# Reshaping an antibody interface against ribosome-binding factor A

Ribosome-binding factor A is a bacterial protein that helps the small ribosomal subunit mature. The version studied here came from Syntrophobacterales, and the sequence may represent one domain of it.

Target sequence: MGGQRTERVADLIQKEVAYIIQRKVRDPRLVGITITAVRMSRDLKRATVFYCDTLGRHERSDIDAAFAKARTFIRRELAERVYLRYLPDLSFVYDDSFDYGEKIDLLLRKIHGNG

The binder was an antibody Fv, made of a heavy-chain and a light-chain variable domain.

Starting sequences: VH: QVQLVQSGAEVKKPGASVKVSCKASGYTITRSGISWVRQAPGQGLEWMGVIYRGGYIEYAQKLQGRVTMTTDTSTSTAYMELRSLRSDDTAVYYCARLIHNGMDVWGQGTTVTVSS VL: DIQMTQSPSSLSASVGDRVTITCRASEDVFGQLSWYQQKPGKAPKLLIYATDKLHTGVPSRFSGSGSGTDFTLTISSLQPEDFATYYCQQSFDLPTFGQGTKLEIK

A model of the two together, with the target as the first chain:
């Protein structure tokens, strides 16, 4: 049942961090960011927050800098919203699977266009 | 009516500790964080720290190592303990309910005097 | 830590005056700024949160504005009960208060 608890906490953090980014963070570099997944460490002390950029208006390095700047604020807002004994450290990582999905879709279009 | 009622005034000697209580009524203390703020005589407000609803704690960097914040959910009471008191710890100590957008309900304050 | 500097440290004004108090942060606080009023011998009261949002029960003569590092509290028509000290506070990082602005009625 340890795996179910980490999944429940990950789901909670994904929901709440998405809300905080959408409603509370006012950094324009984070407009259009979608939280795609959260992965928890087994001890629940670290959370990796995966994101994608649906608007494409900023370079990834600028978005990463915006997350680094806002990390403390997001973590504190999370602490107000969740009932967790240990608040996890947050890392924000670009979701490469979004880019991979586009590459696969493009490849599939080429295959279907020949068939 | 939401209220925070604090313990009474305290007089302490340097090196002692003080523990101030903050009892909540009109709401459940586990639904929000409790911040602590102090004010030395004739001076401005100084944020001391916060205990969030889940028990996560942040302390002001200046006070790290000397302060402990706790809650007792059975009595709906928050506590702030300051150790190794110095004369410059003389202040009024406030607790306040932390809502996402600020400290909206404040206790009446507790005067702590540290004198030799 | 993000330092908050208020201006002026004190001012005198007459009933009916428009009063402006400013607050400067040492770095961008992304609009996470609140204003508090404190009367002598009393606990502070929340006036404004998130730069410009009026807390419930606060008179509409109080307003807030600003962005980045520069923020302003305005009292549009000063009343006798507005004699107080005003504090800004940022909550983007570990919270810090400005040093306060004492408003005296002439």
């Amino acid at each position: 049942m340890g795996g179910q608890r980490t999944e429940r906490v990950a789901d909670l953090i994904q929901k709440e961090v998405a809300y905080i980014i959408q409603r509370k963070v006012r950094d324009p570099r984070l407009v259009g960011i979608t939280i795609t997944a959260v992965r928890m460490s087994r001890d629940l002390k670290r959370a990796t927050v995966f994101y994608c950029d649906t608007l494409g208006r900023h370079e990834r390095s600028d978005i990463d800098a915006a997350f680094a700047k806002a990390r403390t604020f997001i973590r504190r807002e999370l602490a107000e919203r969740v009932y967790l004994r240990y608040l996890p450290d947050l890392s924000f990582v670009y979701d490469d699977s979004f880019d991979y999905g586009e590459k696969i879709d493009l490849l599939l279009r080429k295959i279907h266009g020949n068939g | 009516q939401v209220q925070l009622v604090q313990s009474g005034a305290e007089v302490k000697k340097p090196g002692a500790s003080v523990k101030v209580s903050c009892k909540a009524s009109g709401y459940t203390i586990t639904r929000s964080g409790i911040s602590w703020v102090r004010q030395a005589p004739g001076q401005g407000l100084e944020w001391m720290g916060v205990i969030y609803r889940g028990g996560y704690i942040e302390y002001a960097q200046k006070l790290q190592g000397r302060v402990t914040m706790t809650t007792d959910t059975s009595t709906s009471t928050a506590y702030m303990e300051l150790r190794s008191l110095r004369s410059d710890d003389t202040a009024v100590y406030y607790c306040a309910r932390l809502i996402h957008n600020g400290m909206d309900v404040w206790g009446q304050g507790t005067t702590v005097t540290v004198s030799s | 830590d993000i330092q908050m500097t208020q201006s002026p440290s004190s001012l005198s004004a007459s009933v009916g005056d428009r009063v402006t108090i400013t607050c400067r942060a040492s770095e961008d606080v992304f609009g996470q700024l609140s204003w508090y009023q404190q009367k002598p011998g009393k606990a502070p009261k929340l006036l404004i949160y998130a730069t410009d949002k009026l807390h419930t029960g606060v008179p509409s003569r109080f307003s807030g504005s600003g962005s980045g590092t520069d923020f302003t509290l305005t009292i549009s028509s000063l009343q006798p009960e507005d004699f107080a000290t005003y504090y800004c506070q940022q909550s983007f990082d570990l919270p810090t208060f400005g040093q306060g602005t004492k408003l005296e009625i002439k």

The site on the target comprised a helical stretch from K69 to E80, a neighboring segment from K24 to R29, and a loop from Y83 to L87. It mixed charged side chains, such as R76 and E80, with nonpolar ones, such as F73 and A79.

Every structure and outcome below reflects a computer model's assessment of the interface, and none was measured in a laboratory. Each mutant was made from the best design so far, called the template, and compared with it. Numbering runs sequentially along each chain rather than following an antibody scheme. Binder residues are marked heavy-chain or light-chain, and unmarked residues belong to the target.

## The CDR3 loops along the target helix

Light-chain S91L + P95E changed two CDR-L3 residues beside target R76. The serine had made a backbone hydrogen bond to that arginine, and the proline had rested against it. After these mutations, the binder showed a large loss in predicted affinity relative to the template. The model could not place the mutant reliably, so there were no new contacts to examine. A bulkier side chain, the removal of a rigid proline, or both may have distorted the loop.

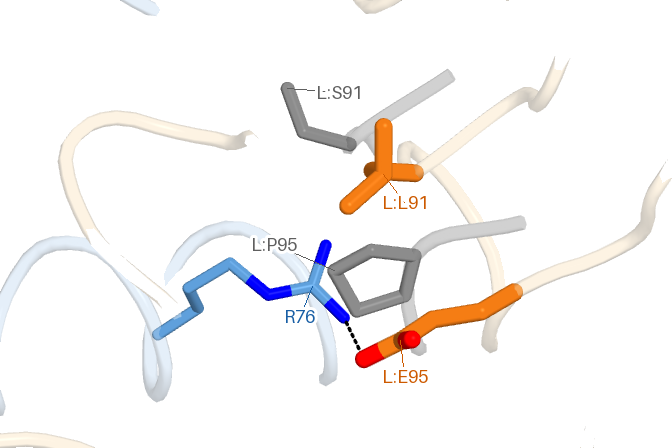
Light-chain S91L + P95E near target R76, with old side chains in gray, new ones in orange and target residues in blue. In every panel, a dashed line is a polar contact in that particular model; the description keeps to bonds found in a majority of the models.

Heavy-chain H100D + light-chain F92Y altered both CDR3 loops. The histidine had formed a backbone hydrogen bond to E80, while the phenylalanine had lain against K69, A70 and F73. For this mutant, the computed strength of binding grew, and it became the template. Both new residues kept those contacts, although the aspartate sat near the similarly charged E77. Elsewhere, heavy-chain R53 gained contact with V82, and light-chain F30 with P28. A closer overall fit may explain the gain, but neither mutation could be credited alone.

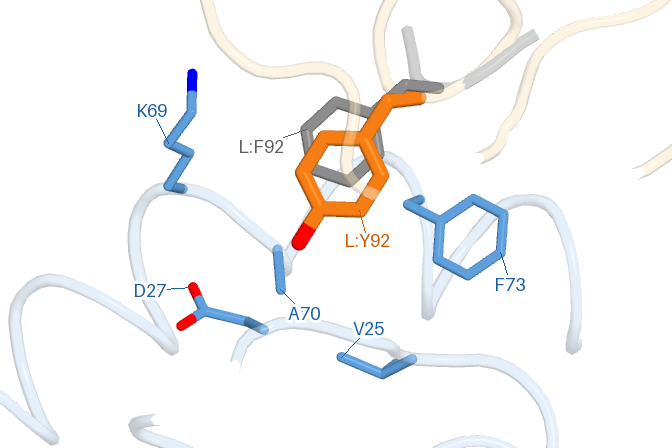
Light-chain F92Y with target K69, A70 and F73, alongside V25 and D27.

## Heavy-chain loops facing the helix and its adjoining loop

Heavy-chain G55R put an arginine in CDR-H2, where the glycine had made no lasting target contact. Predicted affinity after this mutation stood about level with that of the template, which was kept. The arginine only grazed L84 and R85. Neighboring heavy-chain Y56 traded its contacts with R75 for others with A79, L84 and Y86, so gains and losses may have cancelled.

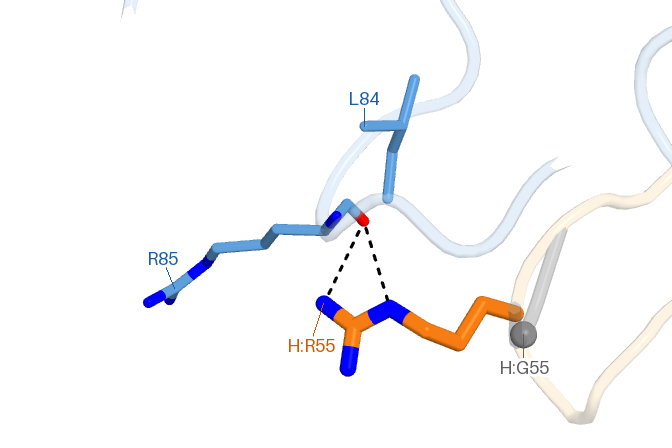
Heavy-chain G55R beside target L84 and R85.

Heavy-chain Y52L + D100K replaced a CDR-H2 tyrosine that had hydrogen-bonded to R76 and covered R76, A79 and E80, along with the aspartate whose backbone bonded to E80. With the pair applied, modelled binding was reduced, and the template stayed. The leucine still reached R76 and A79 but lost E80 and the hydrogen bond. The lysine lost the backbone bond and lay near the positive K24. Less coverage of the helix, charge repulsion, or both could account for the decline.

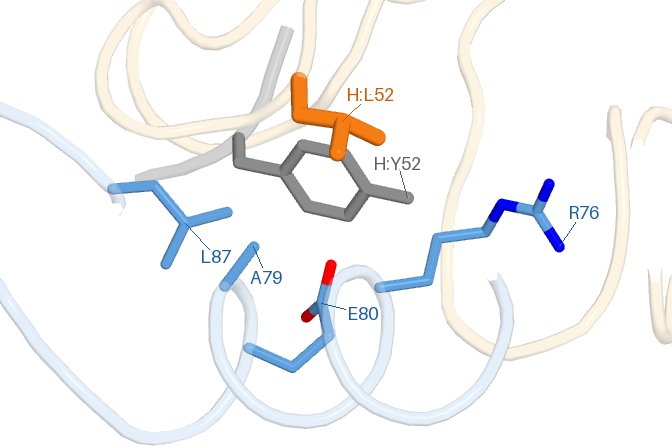
Heavy-chain Y52L with target R76, A79, E80 and L87.

Heavy-chain L98F enlarged a CDR-H3 leucine that had leaned on E80. With this mutation, the binder was predicted to grip the target better, and the phenylalanine was carried forward. Its ring settled against R76, while E80 gained contact with heavy-chain R31 and a hydrogen bond from heavy-chain Y52. An aromatic face suits the flat charged group of arginine, which may have helped, though the rearranged neighbors could have mattered as much.

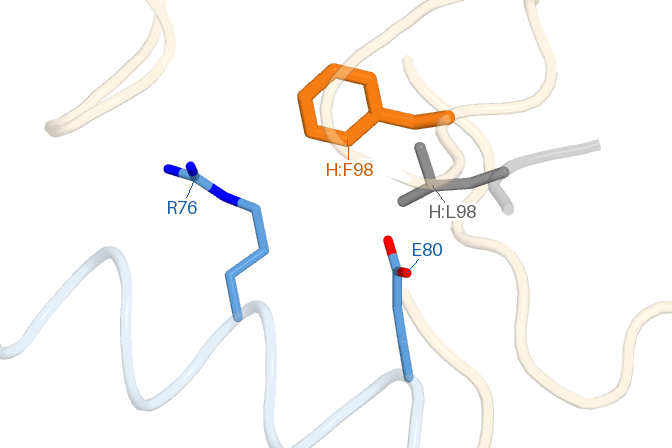
Heavy-chain L98F with target R76 and E80.

## CDR-L1 and the other loops flanking the helix

Light-chain D28Y + F30K changed CDR-L1, where the aspartate had made a backbone hydrogen bond to K69 and the phenylalanine had nestled among R26, D27, P28 and K69. Introduced into the binder, the pair gave a severely compromised predicted affinity and was dropped. No dependable binding geometry emerged. Exchanging a nonpolar ring for a positive charge near R26 and K69 was a plausible cause, though the mutations were not separated.

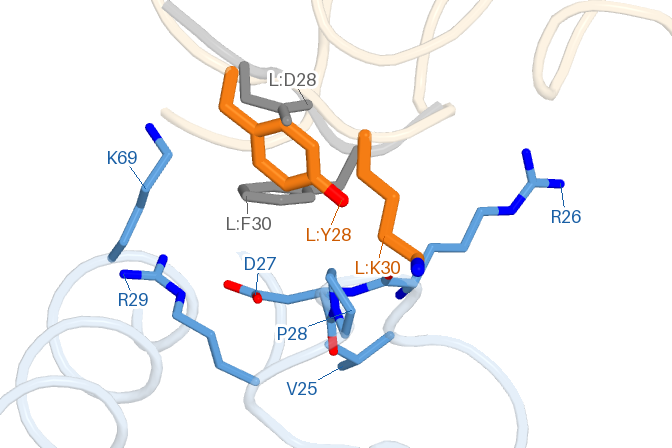
Light-chain D28Y + F30K laid onto the earlier design's pose, with target V25 through R29 and K69.

Heavy-chain Y56W + light-chain L94E replaced a tyrosine that had lain across R75, R76, A79 and L87, and a CDR-L3 leucine that had only brushed T72 and R76. After the change, the binder showed a large loss in computed affinity, and the template was retained. The tryptophan kept the tyrosine's partners except R76, and the glutamate only skimmed R76 without forming a salt bridge. Heavy-chain Y52 also lost its hold on E80. The larger ring may have displaced its neighbors, or the new charge may have unsettled CDR-L3.

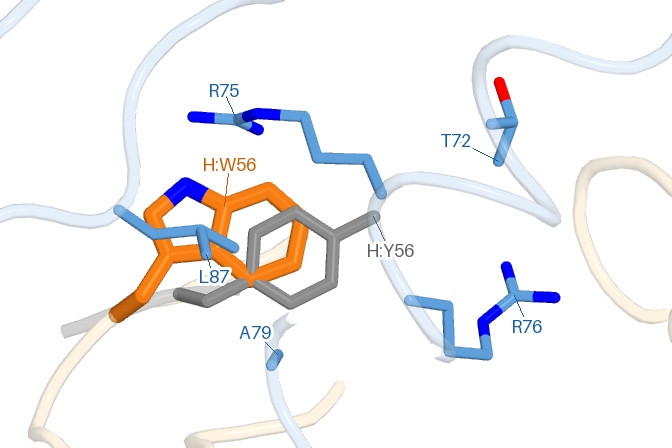
Heavy-chain Y56W with target T72, R75, R76, A79 and L87.

Heavy-chain G55R was then made in the template carrying heavy-chain F98, where the glycine still lacked a steady partner. For this mutant, the expected strength of binding persisted, and the mutation was not adopted. Again the arginine reached only the fringes of L84 and R85, suggesting that it lay too far out to add much.

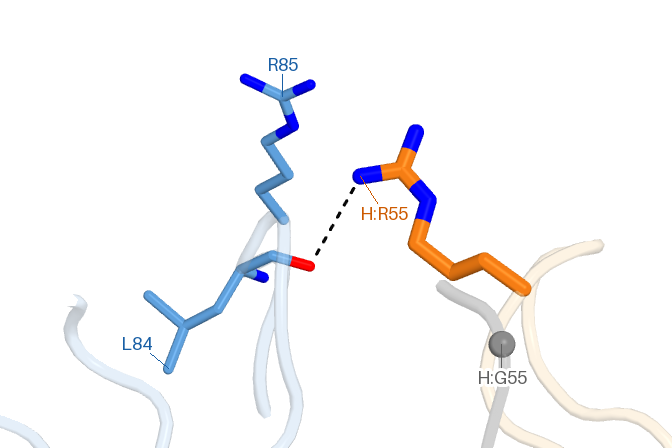
Heavy-chain G55R near target L84 and R85.

Light-chain F30Y added a hydroxyl to the ring that had sat among R26, D27, P28 and K69. Modelled affinity after this mutation stood far below that of the template, so phenylalanine remained. The tyrosine made hydrogen bonds to D27 and R29 and still touched K69, but it no longer lay against R26 or P28. Heavy-chain contacts around E80 shifted too. The new bonds apparently could not repay the lost fit, perhaps because a hydroxyl must give up water to enter an interface.

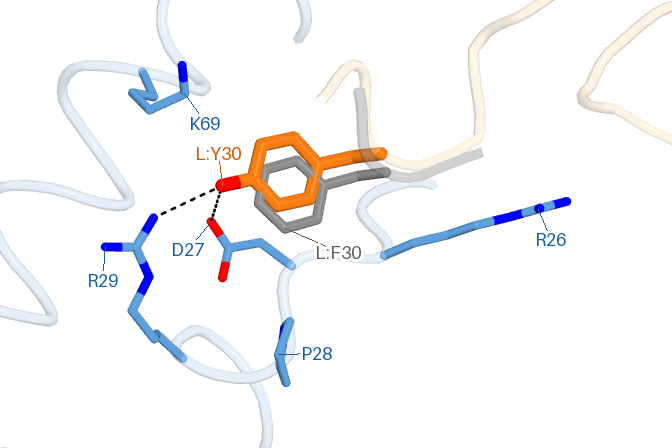
Light-chain F30Y with target R26, D27, P28, R29 and K69.

Heavy-chain R31S shortened a CDR-H1 arginine that had rested against E80. With it applied, predicted binding was maintained, and the template did not change. The serine made only a glancing contact with Y83, so the arginine's contact with E80 appeared dispensable.

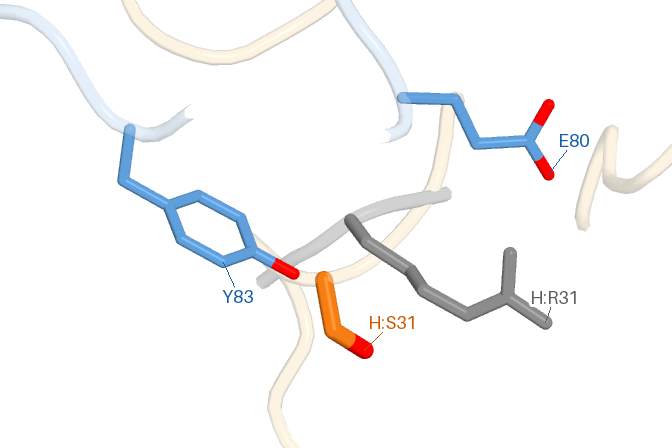
Heavy-chain R31S with target E80 and Y83.

## The loops surrounding target K69, F73 and R76

Heavy-chain D100R + light-chain S91Q changed residues that had made backbone hydrogen bonds to E80 and R76, respectively. With these mutations, the binder was expected to grip the target far worse, and neither was kept. The model found no convincing arrangement for the complex. Although the aspartate had been close to the negative E80, an arginine there might be repelled by K24, and glutamine might crowd a space that suited serine.

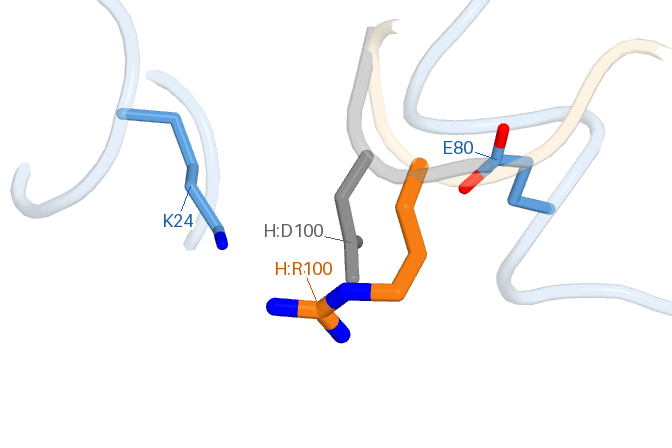
Heavy-chain D100R with target K24 and E80.

Light-chain F30T + S91P removed the ring contacting R26, D27, P28 and K69, together with the serine bonded to R76. Introduced into the template, the pair left computed affinity badly compromised and was discarded. The proline preserved the backbone bond, but the threonine reached only R26. A new salt bridge from heavy-chain D100 to K24 did not rescue the mutant. Threonine was probably too small to stand in for the ring, although proline may also have strained its loop.

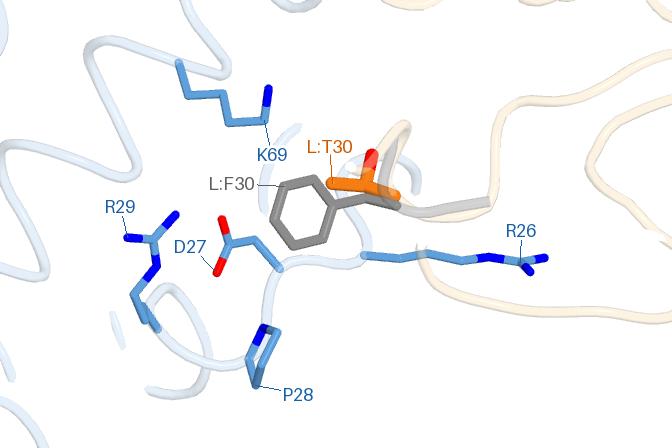
Light-chain F30T with target R26 through R29 and K69.

Heavy-chain Y52K + light-chain Q32Y replaced the tyrosine that had spanned R76, A79 and E80, and a CDR-L1 glutamine that had touched F73. After these mutations, the binder showed a steep loss in predicted affinity, leaving the template in place. Its position on the target was too uncertain for contacts to be read. Lysine beside R76 could have been repelled, and the new tyrosine could have crowded F73.

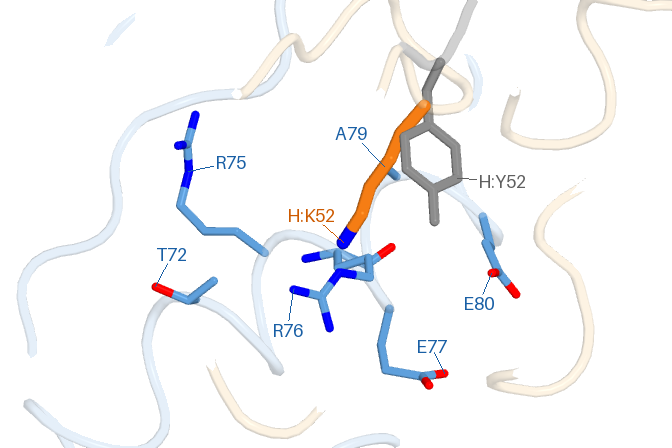
Heavy-chain Y52K laid onto the earlier design's pose, with target residues including R76, A79 and E80.

Light-chain E27Y + F30K changed the glutamate that had formed a salt bridge with K69, and the ring lying between K69 and the R26 to P28 stretch. For this mutant, the modelled strength of binding shrank sharply, and it was set aside. No trustworthy complex was obtained. Removing an acid and adding a base made CDR-L1 more positive, which probably suited R26 and K69 poorly.

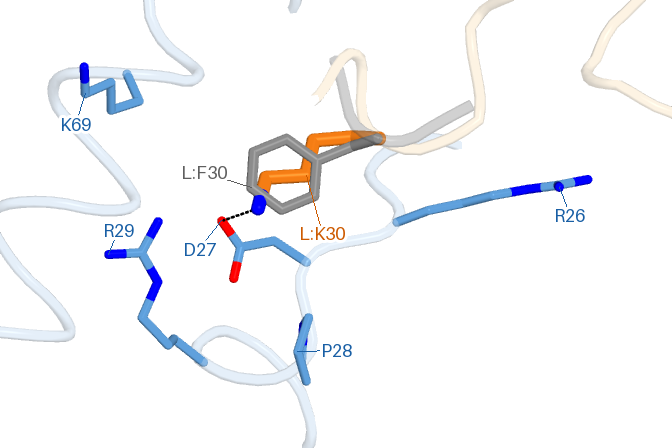
Light-chain F30K with target R26, D27, P28, R29 and K69.

## CDR-L3 beside target T72

Light-chain D93N + L94G altered an aspartate that had hydrogen-bonded to T72 and, through its backbone, to R76, plus the leucine lightly touching both. Predicted affinity after the change stood far below that of the template, which was kept. The model did not settle on a binding mode. Glycine may have made the loop too flexible, or the lost negative charge may have mattered near this basic surface.

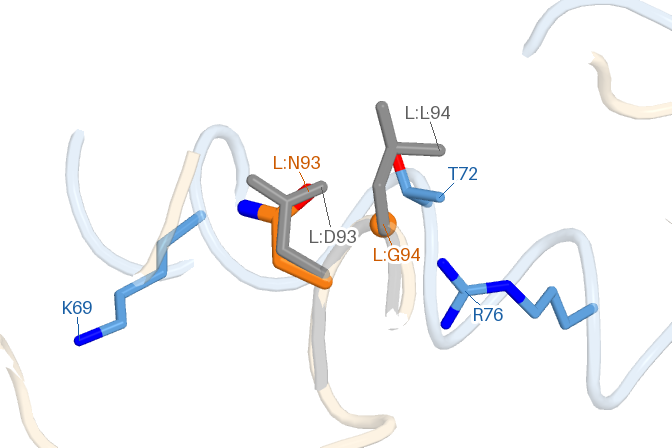
Light-chain D93N + L94G with target K69, T72 and R76.

Light-chain D93T + L94Y put different side chains at the same positions facing T72 and R76. With the pair applied, computed binding was greatly reduced, and neither mutation was carried forward. The threonine retained the backbone bond to R76 but not the bond to T72, and the tyrosine found no stable partner. Light-chain P95 also lost contact with R76, suggesting that the loop had shifted.

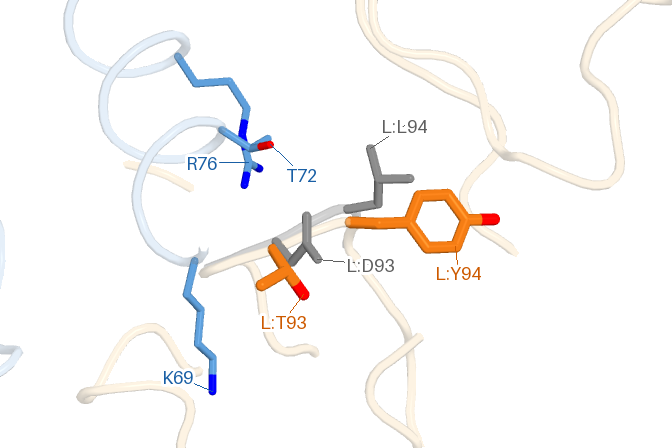
Light-chain D93T + L94Y with target K69, T72 and R76.

## The heavy chain over target R76 and E80

Heavy-chain F98I exchanged the ring lying against R76 for a branched aliphatic side chain. With this mutation, the binder was predicted to grip the target worse, so the template stood. The isoleucine only brushed E80, and hydrogen bonds from heavy-chain N101 to R76 and from light-chain D93 to T72 disappeared. A shorter side chain branching close to the backbone may have supported this region less well.

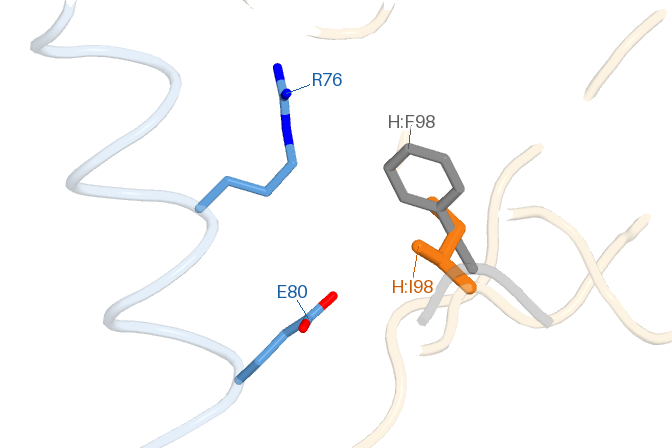
Heavy-chain F98I with target R76 and E80.

Heavy-chain Y52F + F98M changed the tyrosine that had covered R76, A79 and E80 while hydrogen-bonding to E80, and the phenylalanine against R76. Introduced together, they gave an improved predicted affinity, and the mutant became the template. The new phenylalanine covered the same residues without the hydrogen bond, while the methionine scarcely reached R76. Heavy-chain D100 gained a salt bridge with K24, and light-chain Y92 a backbone-to-backbone hydrogen bond with F73. Flexible methionine or the less polar ring may have let the loops settle better, but their contributions were not isolated.

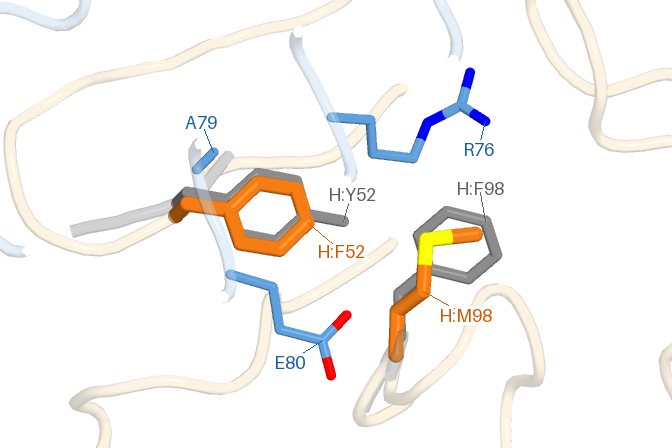
Heavy-chain Y52F + F98M with target R76, A79 and E80.

## The whole interface

The best design carried heavy-chain Y52F + L98M + H100D and light-chain F92Y. It was predicted to bind far better than the starting antibody, and its interface was modelled with confidence.

Final sequences: VH: QVQLVQSGAEVKKPGASVKVSCKASGYTITRSGISWVRQAPGQGLEWMGVIFRGGYIEYAQKLQGRVTMTTDTSTSTAYMELRSLRSDDTAVYYCARMIDNGMDVWGQGTTVTVSS VL: DIQMTQSPSSLSASVGDRVTITCRASEDVFGQLSWYQQKPGKAPKLLIYATDKLHTGVPSRFSGSGSGTDFTLTISSLQPEDFATYYCQQSYDLPTFGQGTKLEIK

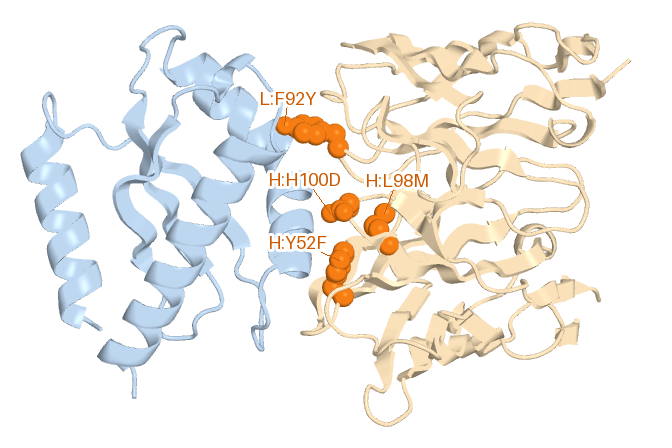
The final complex, with the target in pale blue, the binder in pale orange and side chains that differ from the start as orange spheres.

The predictions favored a binder that surrounded target R76. Aromatic rings at heavy-chain 52 and 56 lay against it, heavy-chain E58 supplied a salt bridge, and heavy-chain N101 and the CDR-L3 backbone supplied hydrogen bonds. Light-chain S91, D93, L94 and P95 were best left alone, since every mutant involving them fared far worse, although each contained two mutations.

The clearest preference was for phenylalanine at light-chain 30, where even an added hydroxyl was costly. Nearby, the favored design kept an acid at light-chain 27 for K69 and an aromatic ring at light-chain 92 for A70 and F73. At heavy-chain 98, phenylalanine outperformed leucine and isoleucine, while methionine did well in combination with heavy-chain F52. Aspartate was favored at heavy-chain 100, within reach of K24, though always on the evidence of paired mutations.

With that same caution, the predictions argued against positive side chains at light-chain 30 and heavy-chain 52 and 100, each of which faced basic target residues. The substitutions tried at heavy-chain 31 and 55 made little difference. Overall, well-fitted rings and complementary charges counted for more in the models than extra hydrogen bonds from tyrosine hydroxyls.